# Designing a minibinder against an RNA 2',3'-cyclic phosphodiesterase

The binder covers a surface built largely from strands and loops, where arginines and histidines lie among aromatic and aliphatic side chains. This surface belongs to an RNA 2',3'-cyclic phosphodiesterase from Micromonosporaceae, and the binder is an 84-residue miniprotein. All structures and binding outcomes here are computed predictions, not assay measurements.

Target sequence: MRLFVGIFPSPAALADLSTVVGQLPLTRRVIPPERWHITVAFLGEVSDDDETAARRALDEVSVPVGEVCLRGGGRFGSVLWTGISGDVAGLSRLNRTLRRELRAHRLHPDDKRFRPHLTIARAGDELSTVDMELLKAYEGPSWPVTELVLVRSELGPHPGYHRLGAWPVP

Starting binder: MTVLAQYDLEFSDKGDYYMVLIEVLRINGEDYVFIDISSPDSGKSNIFEFKLKKPSKDLQSASLKDGIFKFILGDEKFEVKVKN

In silico complex, binder last:
Amino acid sequence: MRLFVGIFPSPAALADLSTVVGQLPLTRRVIPPERWHITVAFLGEVSDDDETAARRALDEVSVPVGEVCLRGGGRFGSVLWTGISGDVAGLSRLNRTLRRELRAHRLHPDDKRFRPHLTIARAGDELSTVDMELLKAYEGPSWPVTELVLVRSELGPHPGYHRLGAWPVP
Amino acid sequence: MTVLAQYDLEFSDKGDYYMVLIEVLRINGEDYVFIDISSPDSGKSNIFEFKLKKPSKDLQSASLKDGIFKFILGDEKFEVKVKN
């Protein structure tokens, strides 16, 4: 199975971002809002025993994070993304602590520099410079980061994310 | 054009992170698979498109190792080389 730990924006933040994305001339390859998220830790292909270990690591994480918002954005290759503002330092501590706890439970999360973002679409190369200025000027509503979600990426005939559990963020 | 299925998957390969989109499309009665393999580490996207021999939206497996991305859609196997 394929696992990650993520933060899902509030319904108001998702609705606000959806409105702005709807103003962009994107014709395809837009990620559905129910899959929009911020990845905090990536675990990749893992076993059922590894899922149990991830749950135990998440039980040990207690890092307060204040409010955040979606702000600005950019692209690389085809990837169109929006950035994160607000308590980014809190998110960075959360990422660092979570990865440390995952390693303490013999898991192997990605160890690259944490660059919090939300992927909107795989069609960023379809946008003009003017369209990109709309996204670069974007600032969405703030929301409190209240939970981390353990997610399984589904294969087979019904793709999507299966939320395995949620852990409070103080 | 109709999107029949869309898969959002992540992979690690040789210490690099990859975001992969697999999309099954129907265009004028023909089925296609579109693959976008993107890495924030390189800033590059590798894009592939194949016509399907048979209709399917059942992703059986997917793996990335040593720059080779392999997947099975229905009973049809695919392999592409990722360039960074």
């Amino acid at each position: 199975m394929r696992l990650f730990v993520g933060i899902f924006p509030s319904p108001a933040a998702l609705a606000d971002l959806s409105t702005v994305v709807g103003q962009l001339p994107l014709t395809r390859r837009v990620i559905p809002p129910e899959r929009w998220h911020i990845t905090v830790a990536f675990l990749g292909e893992v076993s059922d025993d590894d899922e149990t270990a991830a749950r135990r690591a998440l039980d040990e994480v207690s890092v307060p994070v204040g409010e955040v918002c979606l702000r600005g954005g950019g692209r690389f290759g085809s990837v169109l993304w929006t950035g994160i503002s607000g308590d980014v330092a809190g998110l960075s501590r959360l990422n660092r602590t979570l990865r440390r706890e995952l390693r303490a439970h013999r898991l192997h999360p990605d160890d690259k520099r944490f660059r919090p973002h939300l992927t909107i679409a795989r069609a960023g190369d379809e946008l003009s410079t003017v369209d990109m200025e709309l996204l670069k000027a974007y600032e969405g509503p703030s929301w409190p980061v209240t939970e981390l979600v353990l997610v399984r990426s589904e294969l087979g005939p019904h793709p999507g994310y299966h939320r395995l559990g949620a852990w409070p963020v103080p | 054009m109709t999107v029949l299925a869309q898969y959002d998957l992540e992979f690690s390969d040789k210490g690099d992170y990859y975001m992969v989109l697999i999309e099954v499309l129907r265009i004028n009665g023909e089925d296609y698979v579109f693959i976008d393999i993107s890495s924030p580490d390189s800033g590059k996207s590798n894009i592939f498109e194949f016509k399907l021999k048979k209709p399917s939206k059942d992703l059986q497996s997917a793996s990335l190792k040593d720059g080779i991305f392999k997947f099975i859609l229905g009973d049809e196997k695919f392999e592409v080389k990722v360039k960074n």

Each variant is built on the best design so far, called the template, and compared with it. Mutations are always in the binder.

## Variant 1: p.Asp41Glu

Binder Asp41 sits in a loop against target Lys112. Predicted affinity after p.Asp41Glu is greatly reduced. The variant cannot be placed reliably on the target, so there are no contacts to explain why one extra methylene costs so much. The starting design remains the template.

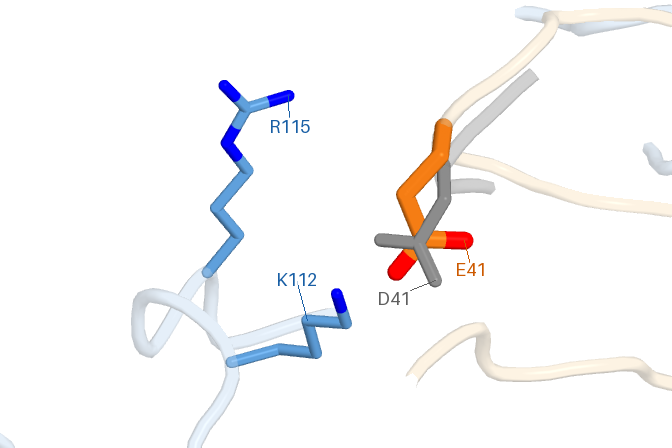
The p.Asp41Glu site near target Lys112 and Arg115, with the old side chain gray, the new one orange and target residues blue. Dashes in these pictures mark polar contacts in a single prediction; only those that persist from model to model count as bonds in the text.

## Variant 2: p.Met19Glu

Met19, on the binder's second strand, touches target Phe76 and Val79, and its backbone hydrogen-bonds to target Arg122. With p.Met19Glu, the binder is expected to bind more strongly.

Glu19 keeps the backbone bond and adds hydrogen bonds to target His117 and Thr119. A carboxylate probably satisfies polar groups that methionine cannot, although contacts along the binder's first strand also shift. This variant becomes the template.

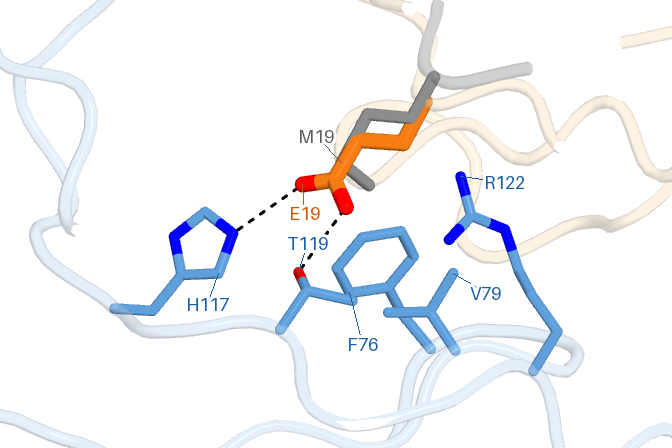
The p.Met19Glu site with target Phe76, Val79, His117, Thr119 and Arg122.

## Variant 3: p.Phe11Tyr

Binder Phe11, on the first strand, rests against target Arg2. In silico, the p.Phe11Tyr variant's affinity declines sharply relative to the template.

Tyr11 still meets Arg2, but binder Gln6 loses hydrogen bonds to target Val30 and Arg35, and binder Asp8 loses its backbone bond to target Tyr161. Accommodating the hydroxyl may displace the strand. Phe11 stays.

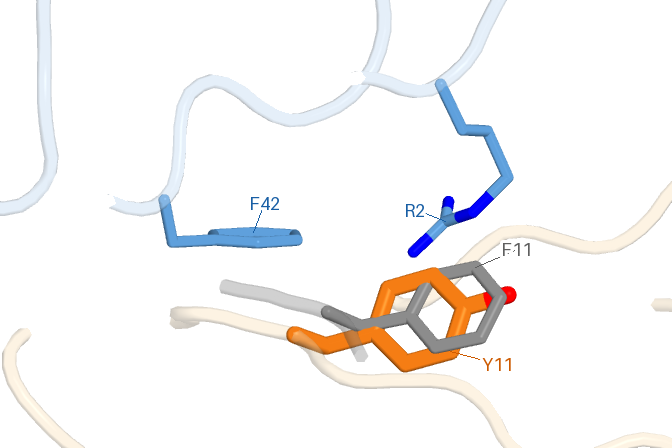
The p.Phe11Tyr site with target Arg2 and Phe42.

## Variant 4: p.Pro40Met/p.Asp58Tyr

In the binder's loops, Pro40 touches target Phe76, and Asp58 lies against target Gly156 and Pro157. The model suggests that p.Pro40Met/p.Asp58Tyr leaves affinity higher than before.

Met40 reaches target Arg115 and His117 as well as Phe76, while Tyr58 keeps the aspartate's partners. Both larger side chains may bury more surface, but the gain cannot be assigned to either alone. Both join Glu19 in the template.

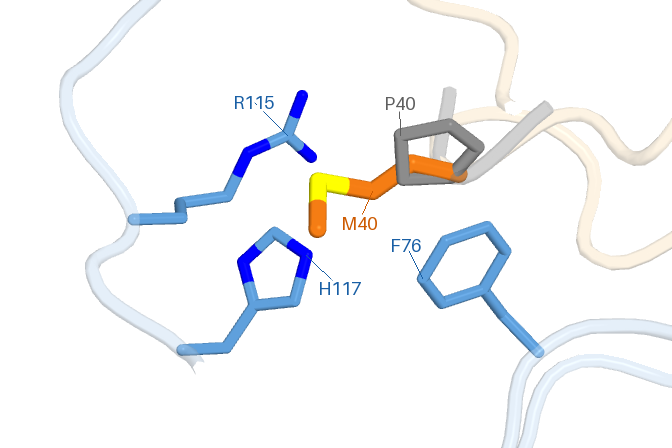
The p.Pro40Met site with target Phe76, Arg115 and His117.

## Variant 5: p.Gly15Gln

Gly15, in a binder loop, just grazes target Lys112. The p.Gly15Gln change is predicted to hurt binding badly.

Gln15 makes equally faint contact, and the template's salt bridge from binder Glu19 to target Arg122 disappears. The loop may need a backbone shape that glycine adopts more easily. Gly15 is retained.

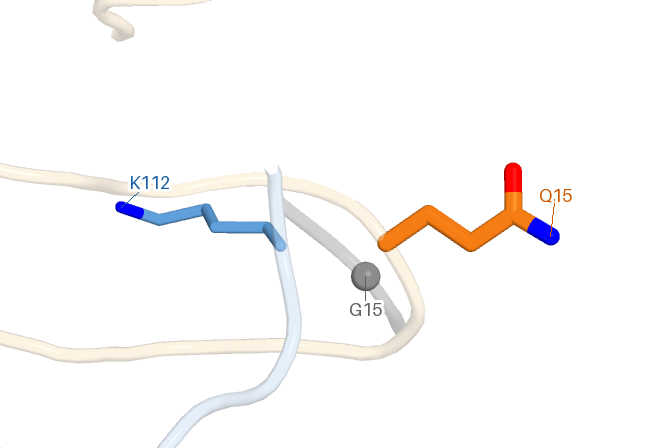
The p.Gly15Gln site with target Lys112.

## Variant 6: p.Met1Leu/p.Glu19Met

Binder Met1 leans on target Arg28. Binder Glu19 touches target Phe76, hydrogen-bonds to His117 and Thr119, and pairs with Arg122. In terms of predicted binding, p.Met1Leu/p.Glu19Met is a large step backward.

Leu1 hardly reaches Arg28, and Met19 contacts target Phe76, Val79 and Thr119 without the glutamate's polar bonds. Variant 2 points to position 19 as a likely cause, though Leu1 may contribute. Neither mutation is kept.

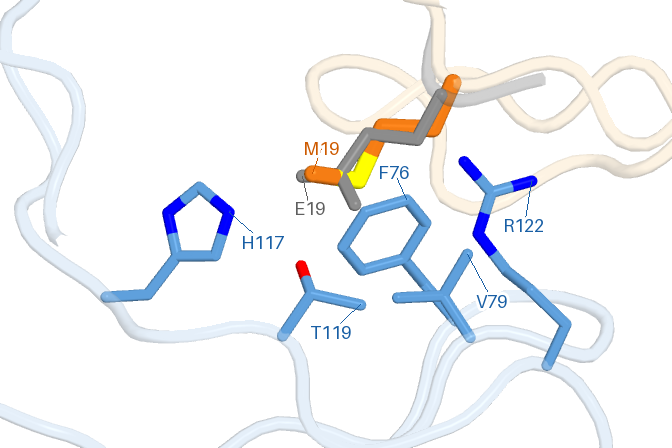
The p.Glu19Met site with target Phe76, Val79, His117, Thr119 and Arg122.

## Variant 7: p.Met40Ser

Binder Met40 spans target Phe76, Arg115 and His117. Computed affinity after p.Met40Ser is much reduced.

Serine touches only Phe76, as proline did, and binder Glu19 loses its salt bridge. A long, flexible side chain seems to fill this site better than either compact one, so Met40 stays.

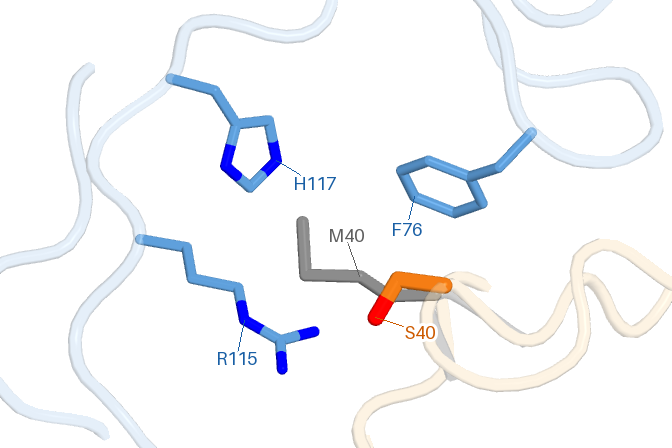
The p.Met40Ser site with target Phe76, Arg115 and His117.

## Variant 8: p.Phe11Tyr

In the template that now carries Met40 and Tyr58, binder Phe11 still lies against target Arg2. With p.Phe11Tyr, this binder is predicted to bind far less strongly.

Tyr11 now hydrogen-bonds to Arg2, but binder Gln6 and Asp8 lose backbone bonds to the target, and binder Leu9 leaves target Leu155. The new bond apparently cannot repay a disturbed strand. The template stands.

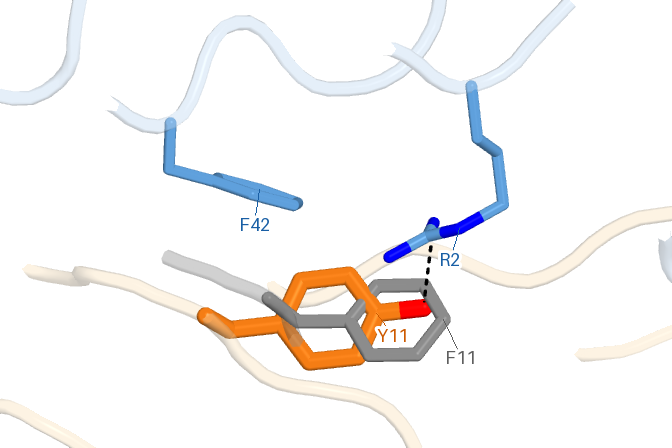
The p.Phe11Tyr site with target Arg2 and Phe42.

## Variant 9: p.Phe11Gln

Here a flexible amide replaces the binder ring that contacts target Arg2. The model suggests that p.Phe11Gln leaves affinity lower than before.

Gln11 only brushes target Arg2 and Phe42, and the same Gln6 and Asp8 backbone bonds are lost. Taken with tyrosine, this suggests that a nonpolar ring seats the strand best. Phe11 remains.

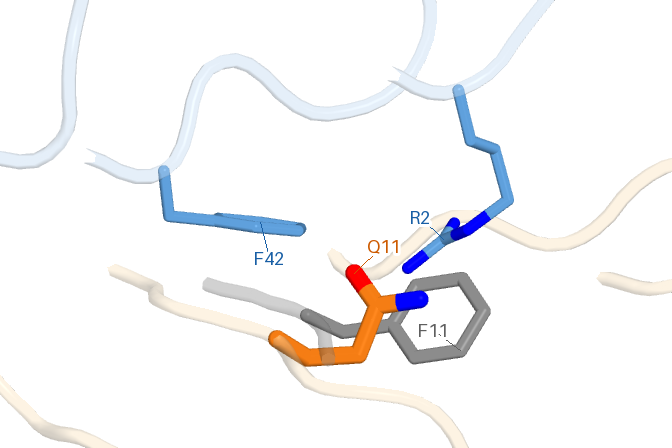
The p.Phe11Gln site with target Arg2 and Phe42.

## Variant 10: p.Leu9Asn

Leu9, on the binder's first strand, makes hydrophobic contact with target Leu155. The p.Leu9Asn change severely hurts modelled binding.

Asn9 hydrogen-bonds to target Ser153 instead, and binder Asp8 switches its salt bridge from target Arg35 to Arg122. Losing the snug leucine pairing probably lets the strand slip. Leu9 is kept.

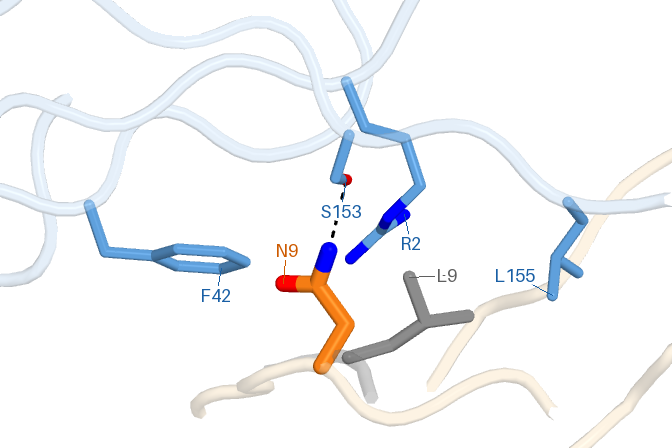
The p.Leu9Asn site with target Arg2, Phe42, Ser153 and Leu155.

## Variant 11: p.Glu10Asn

Binder Glu10 touches target Phe42, hydrogen-bonds to target Thr39, and bonds through its backbone to target Arg2. In terms of predicted binding, p.Glu10Asn is neither a clear gain nor a clear loss.

Asn10 gives up Thr39 but keeps the other partners, suggesting that the charge and the Thr39 bond are dispensable. The template keeps Glu10.

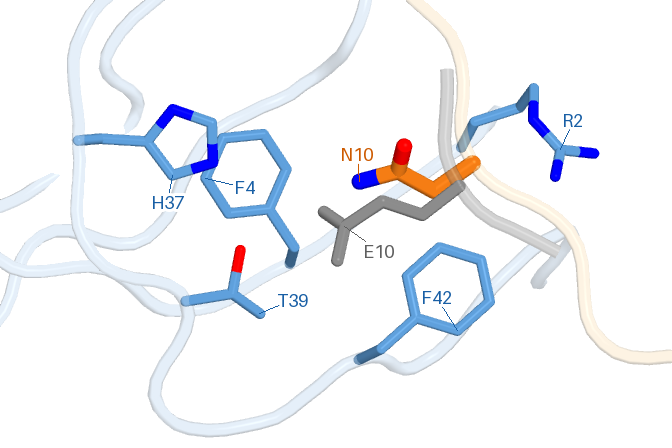
The p.Glu10Asn site with target Arg2, Phe4, His37, Thr39 and Phe42.

## Variant 12: p.Leu9Trp/p.Leu59Phe

Binder Leu9 and loop residue Leu59 both touch target Leu155, and Leu59 shares a backbone hydrogen bond with target Gly156. Predicted affinity after p.Leu9Trp/p.Leu59Phe is greatly reduced.

Both rings contact Leu155, and Trp9 also reaches target Arg2, but the Gly156 bond is gone. Extra bulk may pry the backbones apart, though either mutation could be responsible. Both leucines stay.

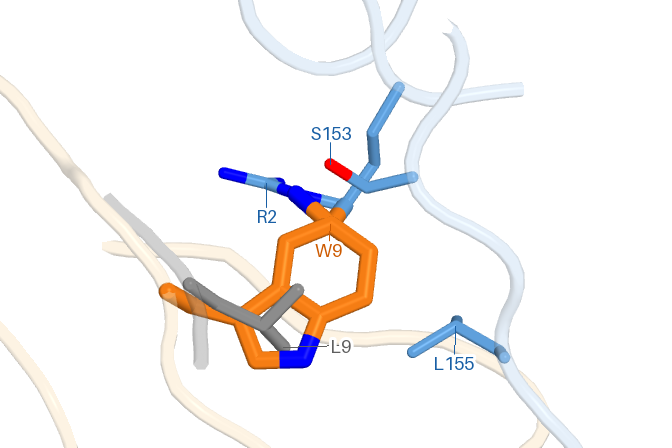
The p.Leu9Trp site with target Arg2, Ser153 and Leu155.

## Variant 13: p.Ser38Arg

Ser38, on the binder's third strand, touches target Phe76 and hydrogen-bonds to target Ser78. With p.Ser38Arg, the binder is expected to bind much less strongly.

Arg38 keeps a bond to Ser78 but brings positive charge close to target Arg122. Binder Gly43 and Ser45 lose their bonds to the target backbone at Gly77 and Ser78. Repulsion and crowding are both plausible causes, and Ser38 is retained.

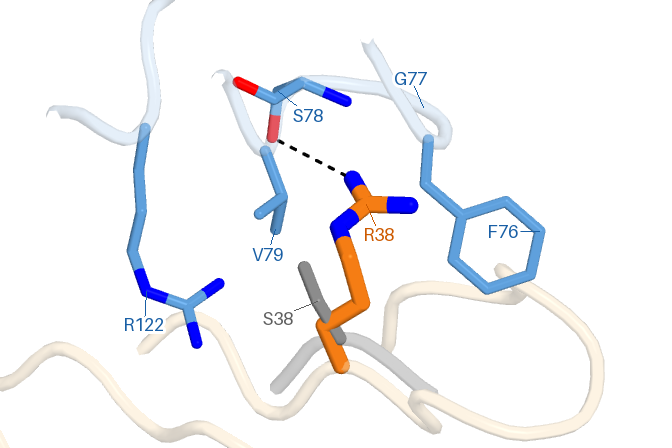
The p.Ser38Arg site with target Phe76, Gly77, Ser78, Val79 and Arg122.

## Variant 14: p.Glu19His/p.Tyr58Asp

Binder Glu19 links target His117, Thr119 and Arg122, while binder Tyr58 covers target Gly156 and Pro157. In silico, the p.Glu19His/p.Tyr58Asp variant's affinity falls far below the template's.

His19 bonds to His117 and, through its backbone, to Arg122, but lacks the Thr119 bond and the salt bridge. Asp58 keeps the tyrosine's partners. The missing carboxylate is a plausible cause, but the two effects are not separated. Neither mutation is carried forward.

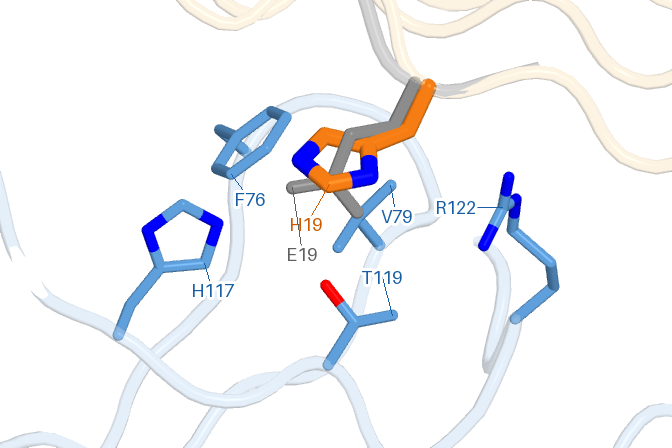
The p.Glu19His site with target Phe76, Val79, His117, Thr119 and Arg122.

## Variant 15: p.Glu19Asp

This mutation shortens the binder side chain that meets target Phe76, His117, Thr119 and Arg122, while preserving its charge. The model suggests that p.Glu19Asp leaves affinity far lower than before.

Asp19 makes only a backbone bond to Arg122. Charge alone is apparently insufficient without glutamate's reach, and Glu19 stays.

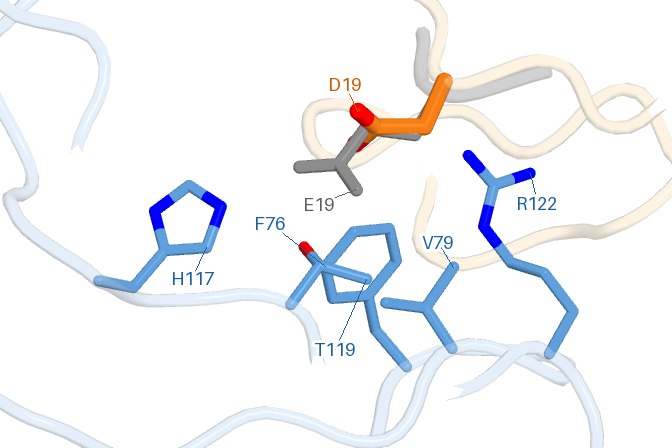
The p.Glu19Asp site with target Phe76, Val79, His117, Thr119 and Arg122.

## The final design

The best design is variant 4, which carries p.Met19Glu/p.Pro40Met/p.Asp58Tyr relative to the start. It is predicted to bind far better than the starting binder, and its interface is modelled with confidence.

Final binder: MTVLAQYDLEFSDKGDYYEVLIEVLRINGEDYVFIDISSMDSGKSNIFEFKLKKPSKYLQSASLKDGIFKFILGDEKFEVKVKN

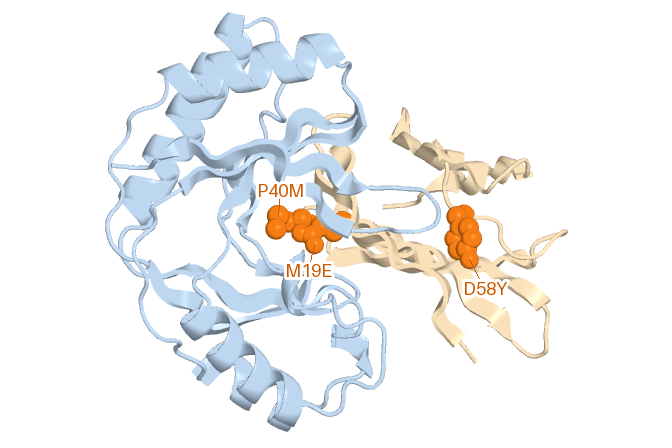
The whole final complex, with the target pale blue, the binder pale orange and the side chains that differ from the start as orange spheres.

## What this target wants from a binder

The predictions favor glutamate at binder position 19, with the length and charge to engage target His117, Thr119 and Arg122. At position 40 they favor a long, flexible methionine across target Phe76, Arg115 and His117. Binder Tyr58 accompanies it, but its own contribution is unresolved.

Along the binder's first strand, they favor Leu9 against target Leu155 and Phe11 against target Arg2, with the backbone bonds of binder Gln6 and Asp8 intact. Position 10 accepts glutamate or asparagine. Elsewhere in the binder, they favor keeping Gly15, Ser38 and Asp41.

The predictions disfavor polar replacements at positions 9 and 11, enlarging 9 and 59 together, shortening 19 or 40, and placing a bulky cation near target Arg122. A new local hydrogen bond appears to be a poor trade when it unsettles the backbone contacts around it.